Minibinder design against a glutaredoxin domain-containing protein

The target is a glutaredoxin domain-containing protein from Alcaligenaceae, possibly a single domain of it. Its site spans strands, helices and loops, with hydrophobic patches among charged residues.

Target sequence: MHIALYTTAACDECAKTKAALVARGIRFTERSVAEHQRALVAKGFDGPPVIAFSVESELVTWQGYRQDLIDLLADLIEYGLLPRHGFRDLCDARDAVLTRFQAMQHIRGHQLDADEFFADHGKHPLYRGAVLLDWLGY

The binder has 82 residues and four helices.

Starting design: SFRFDLREPPEYFIKHALSRAERLAYREEHIGPFLKLLETPAGKAERERRKAERRAEREAERAAETEETQRRAVAAYLGEEQ

A model of the two together, with the target as the first chain:
């Protein structure tokens, strides 16, 4: 999987992020924020580090040191995203990872309000399947 | 095992127009006992077995998108194409 990491020099959160990625065996391409600053600011990022990758044609990004999201990313790399199609075992689905877009689509497909979910659990780029399933009533 | 299709709500929820609160009450009664079994030693062992199966499924599914395609998608998003 191709994972981009945007950093600056003398950045404690960048060092923590790199260490967390290395500890999980996650390969990444490091890039300088200085050489990409206009693009990053245009997308609304206001500080390093920035992580960006594409999975199943979805863009996933965040800024700052996020151990919680790095742990989800490690599982996403190994097991994939929660499949969009077919029957799933409840146990498998609870352990799976999904994007915010997937979560929103499932919530709306269940005729519920995604803004309520984001109010309860925060607006994150990735979620654990158990979080969504518990919220939906599975 | 408990199987379902997450794309569609359970028919019972829609047929009876259940609110989210009502769906959670249904969950406690009908799914809660199964969820508690997942935390027993036998349940934990089954979870590990299912993880191994999902890893194998993931390896079989890896064909559709290359790292180069992923790299280009990030570059396009950030306007970094050369």
């Amino acid at each position: 999987m191709h994972i981009a990491l945007y950093t600056t020099a003398a950045c404690d959160e960048c060092a923590k992020t790199k260490a967390a990625l290395v500890a999980r065996g996650i390969r990444f391409t490091e890039r300088s924020v200085a050489e990409h600053q206009r693009a990053l600011v245009a997308k609304g990022f206001d500080g390093p580090p920035v992580i960006a990758f594409s999975v199943e044609s979805e863009l996933v990004t965040w800024q700052g040191y996020r151990q919680d999201l790095i742990d989800l990313l490690a599982d996403l790399i190994e097991y994939g995203l929660l499949p969009r199609h077919g029957f799933r075992d409840l146990c498998d689905a609870r352990d799976a990872v999904l994007t915010r877009f997937q979560a929103m689509q499932h919530i709306r497909g269940h005729q519920l309000d995604a803004d309520e979910f984001f109010a309860d659990h925060g607006k994150h780029p990735l979620y654990r399947g158990a979080v969504l399933l518990d919220w939906l009533g599975y | 095992s408990f199987r379902f299709d997450l794309r569609e709500p359970p028919e019972y929820f829609i047929k009876h127009a259940l609110s989210r609160a009502e769906r959670l009450a249904y969950r406690e009664e009908h799914i809660g006992p199964f969820l508690k079994l997942l935390e027993t030693p036998a349940g934990k062992a089954e979870r590990e077995r299912r993880k191994a199966e999902r890893r194998a499924e993931r390896e079989a599914e890896r064909a559709a998108e290359t790292e180069e395609t992923q790299r280009r998608a990030v570059a396009a998003y950030l306007g970094e194409e050369q």

All structures here are computed, and every statement about binding rests on a prediction of the interface rather than a measurement. Mutations are always in the binder. Each variant is made from, and compared with, the current lead, initially the starting design.

1. Arginine 23 to glutamine changes a helix 2 residue that hydrogen-bonds to the backbone of target His110 and rests against target Leu112. The variant ranks lower. It has no reliable modelled pose, so the loss of arginine's reach is only a possible cause.

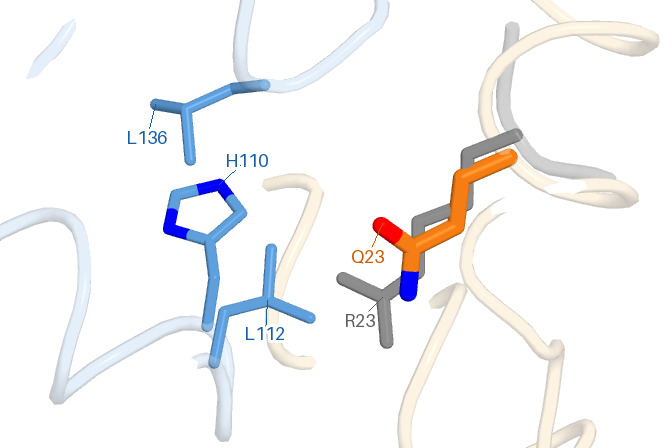
Arginine 23 to glutamine, with the old side chain gray, the new one orange, and target His110, Leu112 and Leu136 blue. The close-ups each come from a single predicted structure, whose polar contacts are dashed; the discussion ignores those that don't recur across predictions.

2. Arginine 20 to methionine, arginine 50 to tyrosine and glutamate 80 to arginine replace the salt-bridge partners of target Asp120, the Asp89/Asp92 pair and Arg31, respectively. Predicted binding is weaker, and the binder cannot be placed with confidence. Poorer charge matching is plausible, but no single mutation can be blamed.

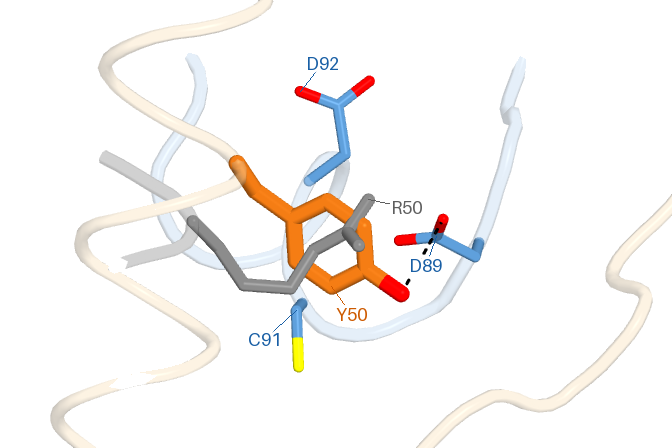
Arginine 50 to tyrosine, beside target Asp89, Cys91 and Asp92.

3. This variant combines serine 1 to proline, arginine 27 to leucine and glutamate 67 to aspartate. The serine grazes target Asp89, the arginine engages target Asp134 and Tyr138, and the glutamate meets the target's Met1 and Arg27. It ranks far lower, with no dependable pose. Disrupted salt bridges and hydrogen bonds may be responsible.

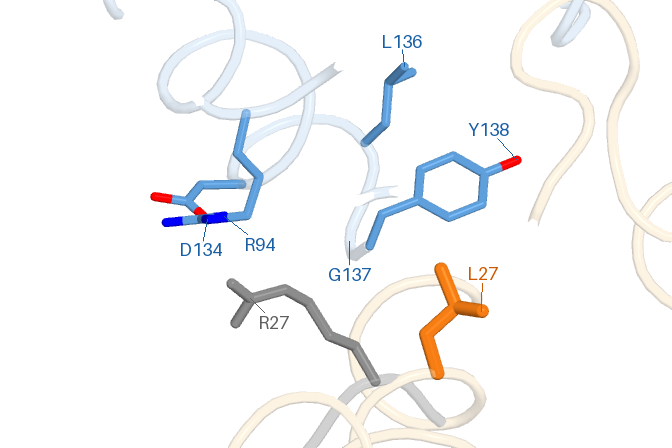
Arginine 27 to leucine, near target Arg94, Asp134 and Tyr138.

4. Arginine 20 to alanine and glutamate 67 to glutamine neutralize the partners of target Asp120 and Arg27. Predicted binding is about the same. The alanine makes no lasting contact and the glutamine only brushes target Met1 and His2, suggesting that both salt bridges are dispensable.

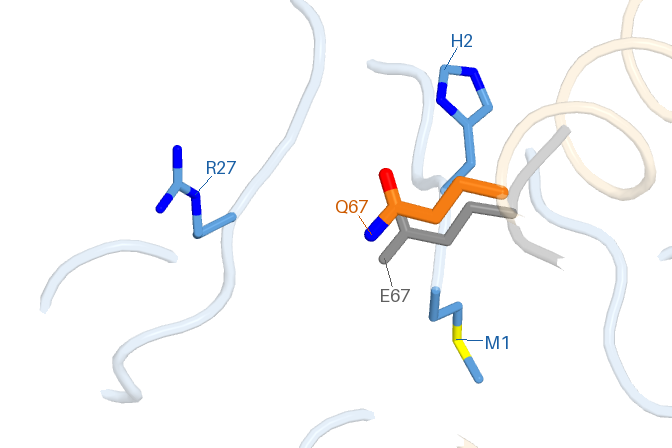
Glutamate 67 to glutamine, with target Met1, His2 and Arg27.

5. Leucine 78 to phenylalanine enlarges a helix 4 residue lying against target Tyr6 and Leu40. This is predicted to improve binding, and the variant becomes the current lead. The ring keeps both contacts and adds target Ala39, Lys43, Phe45 and Ala52, probably filling a largely hydrophobic pocket more completely.

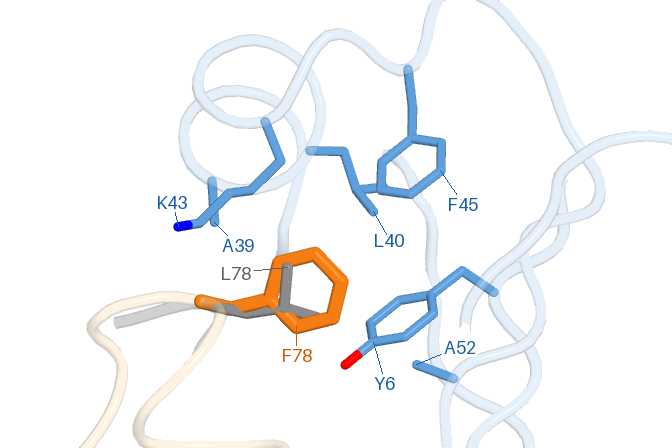
Leucine 78 to phenylalanine, among target Tyr6, Ala39, Leu40, Lys43, Phe45 and Ala52.

6. Aspartate 5 to isoleucine, proline 10 to valine and tyrosine 77 to serine come together. The aspartate touches target Phe87, the proline target Tyr138, and the tyrosine target Lys43, Leu59 and Thr61. Predicted binding is much weaker. The pose is too uncertain for contacts to explain why.

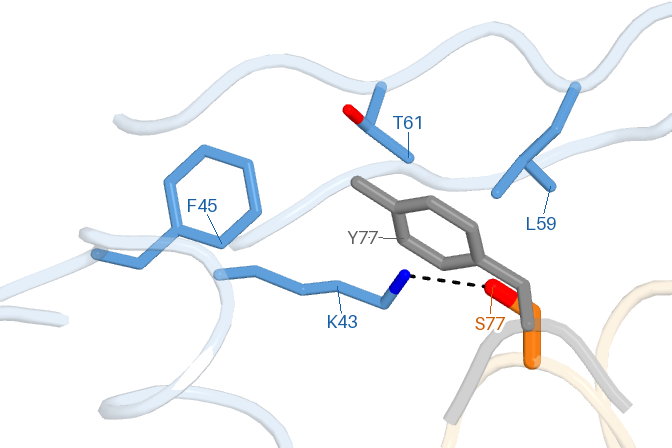
Tyrosine 77 to serine, near target Lys43, Phe45, Leu59 and Thr61.

7. Aspartate 5 to glutamate and arginine 23 to glutamine alter residues contacting target Phe87 and His110, respectively. The ranking is essentially unchanged. The glutamine has no stable contact, while the binder's N-terminal segment shifts so that its Phe4 and Leu6 pair with the backbone of target Leu90 and Arg88. This rearrangement may offset the cost seen in variant 1.

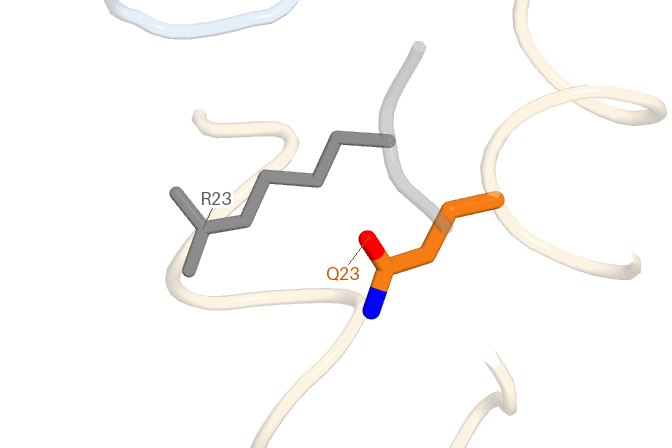
Arginine 23 to glutamine, with the old binder overlaid on the new pose and no target residue near enough to draw.

8. Proline 10 to isoleucine changes a helix 1 contact with target Tyr138, and arginine 55 to lysine changes a helix 3 contact with target Glu78 and Tyr79. The pair ranks higher and is carried forward. The isoleucine also reaches target Phe87 and His110, while the lysine keeps the salt bridge to target Glu78 but loses a hydrogen bond to Tyr79. The backbone pairing of variant 7 reappears. Broader hydrophobic contact may explain the gain, though neither mutation is tested alone.

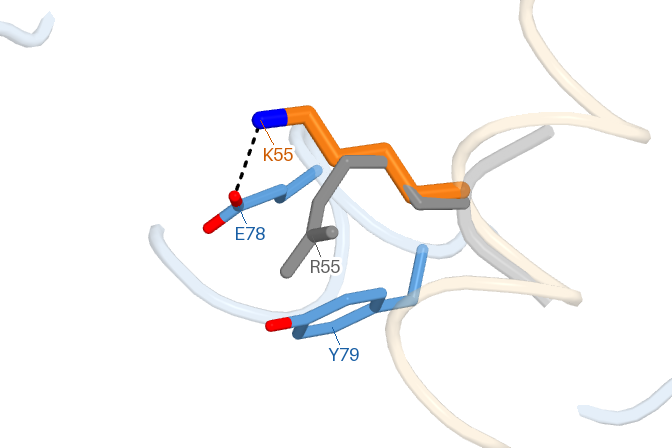
Arginine 55 to lysine, beside target Glu78 and Tyr79.

9. Arginine 23 to aspartate accompanies glutamate 80 to glycine. In the current lead, the arginine meets target Leu112 and Leu136, and the glutamate meets target Arg31, His36 and Ala39. Together they are expected to hurt binding. Neither new residue holds a contact, and aspartate cannot donate arginine's hydrogen bond to the target backbone, which may contribute.

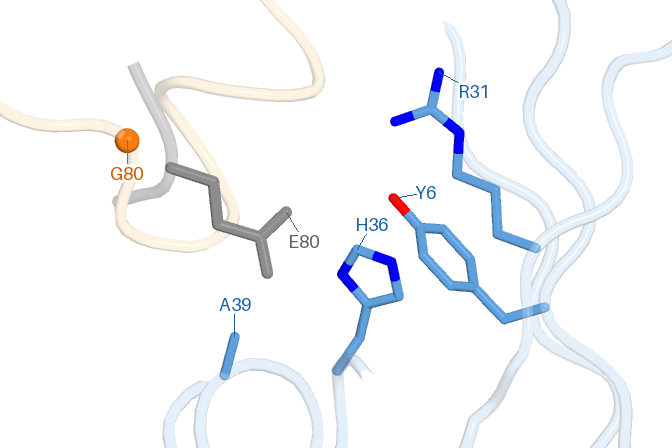
Glutamate 80 to glycine, with target Tyr6, Arg31, His36 and Ala39.

10. Phenylalanine 4 to valine shrinks a loop residue that sits against target Leu90 and hydrogen-bonds through its backbone to target Asp89 and Leu90. The variant ranks far lower. Valine retains both interactions with the leucine but loses the bond to the aspartate. The larger ring may hold this segment in place, although the modest contact changes do not fully explain the drop.

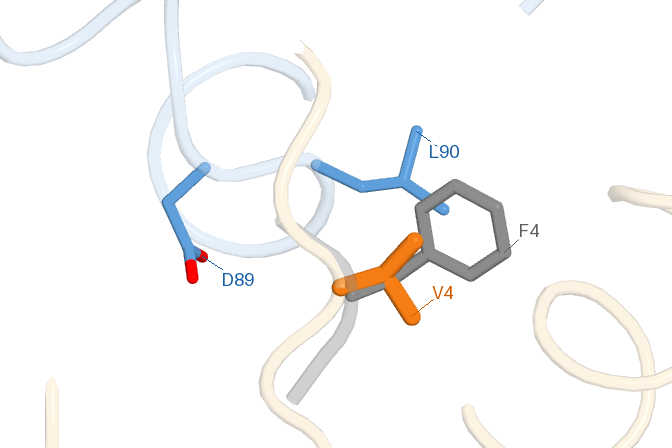
Phenylalanine 4 to valine, beside target Asp89 and Leu90.

11. Leucine 6 to methionine is paired with arginine 23 to asparagine. The leucine touches target Arg88, Asp89, Leu90 and Tyr138, and the arginine touches target Leu112 and Leu136. This is predicted to impair binding severely. Methionine keeps those contacts and adds target Phe87, whereas asparagine retains only a hydrogen bond to the backbone of target Leu136. Either a poorer methionine fit or lost packing at binder position 23 could matter.

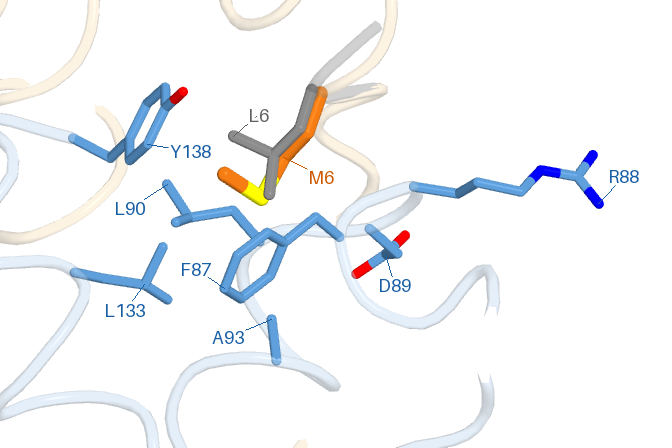
Leucine 6 to methionine, among target Phe87, Arg88, Asp89, Leu90 and Tyr138.

12. Arginine 7 to lysine alters a positive residue beside target Arg88, and tyrosine 77 to glutamate removes a ring lying on target Lys43, Leu59 and Thr61. Predicted binding hardly changes. The lysine only skims its neighbor and the glutamate loses the ring's contacts. Either the ring is dispensable, or a new salt bridge from binder Arg3 to target Asp89 compensates.

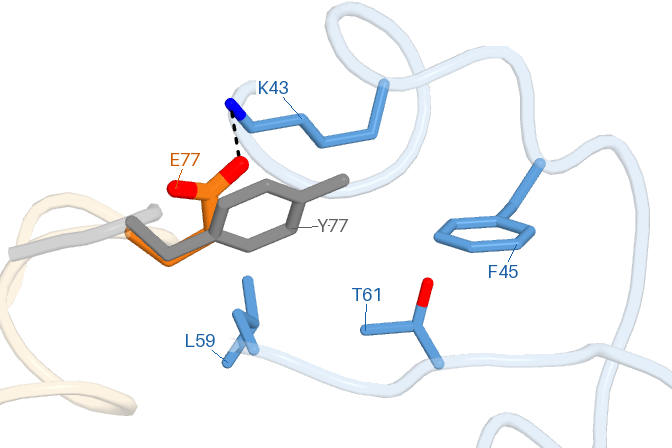
Tyrosine 77 to glutamate, near target Lys43, Phe45, Leu59 and Thr61.

13. Arginine 71 to asparagine and glutamate 80 to threonine change two neighbors of target Arg31, one sharing its charge and one forming a salt bridge. The variant ranks about level. Asparagine hydrogen-bonds to target His2, and threonine lightly touches target His36 and Ala39. Removing a repulsion and an attraction together may cancel out.

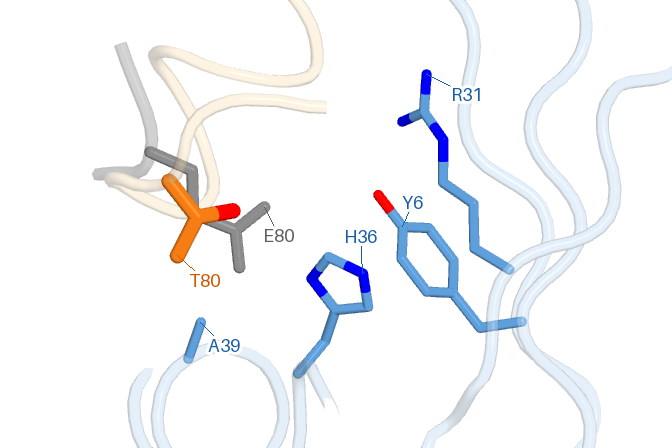
Glutamate 80 to threonine, with target Tyr6, Arg31, His36 and Ala39.

14. The mutations are isoleucine 10 to alanine, arginine 23 to tyrosine and lysine 51 to arginine. The isoleucine contacts target Phe87, His110 and Tyr138, the arginine target Leu112 and Leu136, and the lysine target Tyr79 and Asp95. Predicted binding is far weaker, despite a new salt bridge to target Asp95. Alanine scarcely reaches the target and tyrosine lacks the hydrogen bond to target Leu136, either of which could contribute.

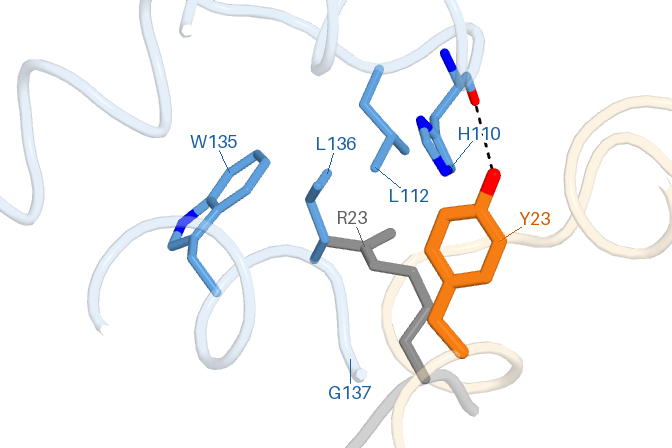
Arginine 23 to tyrosine, near target His110, Leu112, Trp135 and Leu136.

15. Lysine 51 to valine changes a neighbor of target Tyr79 and Asp95, and glutamate 67 to methionine changes the partner of target Met1 and Arg27. The combination ranks lower. Valine touches only target Tyr79, and methionine rests on target Met1 and His2 without polar bonds. Since variant 4 tolerates a neutral residue at binder position 67, losing lysine near the acidic patch is a plausible but unproven cause.

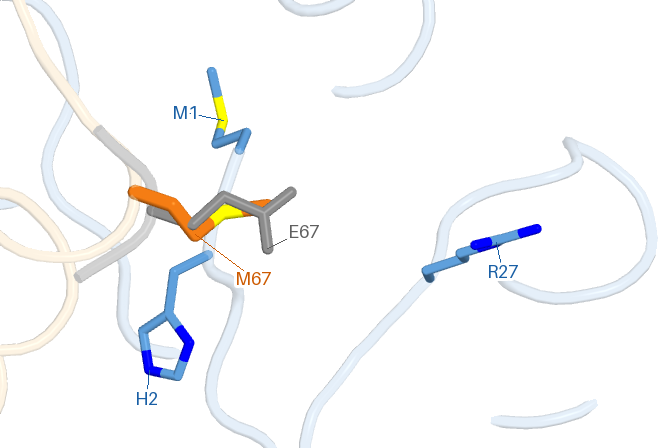
Glutamate 67 to methionine, with target Met1, His2 and Arg27.

16. Aspartate 5 to glutamate, arginine 62 to glycine and tyrosine 77 to phenylalanine are combined. The aspartate grazes target Arg88, the arginine has no persistent contact, and the tyrosine lies on target Lys43, Leu59 and Thr61. These mutations are expected to help binding, and the variant becomes the current lead. Phenylalanine preserves the ring's contacts, glycine makes none, and glutamate approaches the like-charged target Asp89. Binder Arg20 regains a hydrogen bond to target Trp135, but the contacts offer no clear explanation.

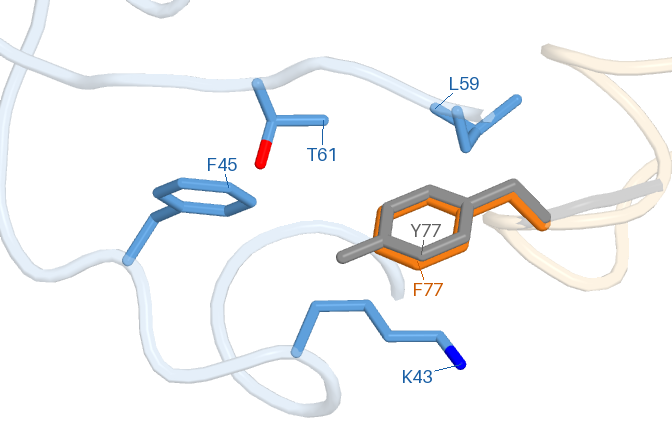
Tyrosine 77 to phenylalanine, near target Lys43, Phe45, Leu59 and Thr61.

17. Arginine 54 to aspartate reverses the charge of a helix 3 residue that hydrogen-bonds to the backbone of target Tyr79 and Leu81 and touches target Pro83. The mutation is predicted to impair binding. Aspartate loses these contacts and sits near target Asp92, so missing bonds and charge repulsion probably both count.

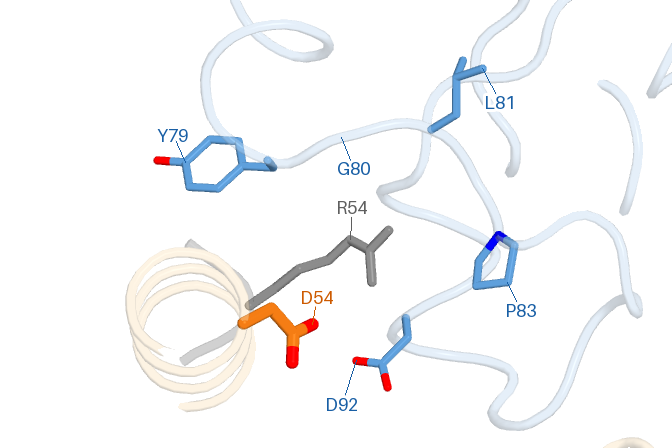
Arginine 54 to aspartate, among target Tyr79, Leu81, Pro83 and Asp92.

The best design overall is variant 16, which ranks far higher than the start. It carries aspartate 5 to glutamate, proline 10 to isoleucine, arginine 55 to lysine, arginine 62 to glycine, tyrosine 77 to phenylalanine and leucine 78 to phenylalanine.

Final design: SFRFELREPIEYFIKHALSRAERLAYREEHIGPFLKLLETPAGKAERERRKAERKAEREAEGAAETEETQRRAVAAFFGEEQ

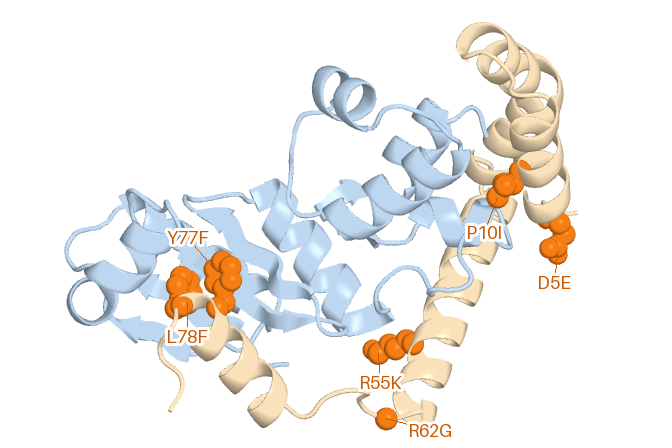
The final complex, with the target pale blue, the binder pale orange, and side chains that differ from the start as orange spheres.

The predictions favor large hydrophobic residues near both ends of the binder. Single mutations give the clearest evidence: binder Phe4 against target Leu90, and binder Phe78 in the pocket around target Tyr6, Leu40 and Phe45. Combined mutations also support binder Leu6 and Ile10 near target Phe87 and Tyr138.

Between these anchors, the predictions favor long, positive side chains that reach the target's backbone and acidic residues. Binder Arg54 has direct support, Arg23 is usually preferred, and the evidence for Arg27, Arg50 and Lys51 comes only from combined mutations. Binder positions 20, 67, 71, 77 and 80 each tolerate a substitution in at least one combination. The changes to avoid are smaller side chains at binder positions 4 and 78, an acidic residue facing target Asp92 and, less certainly, alanine at binder position 10.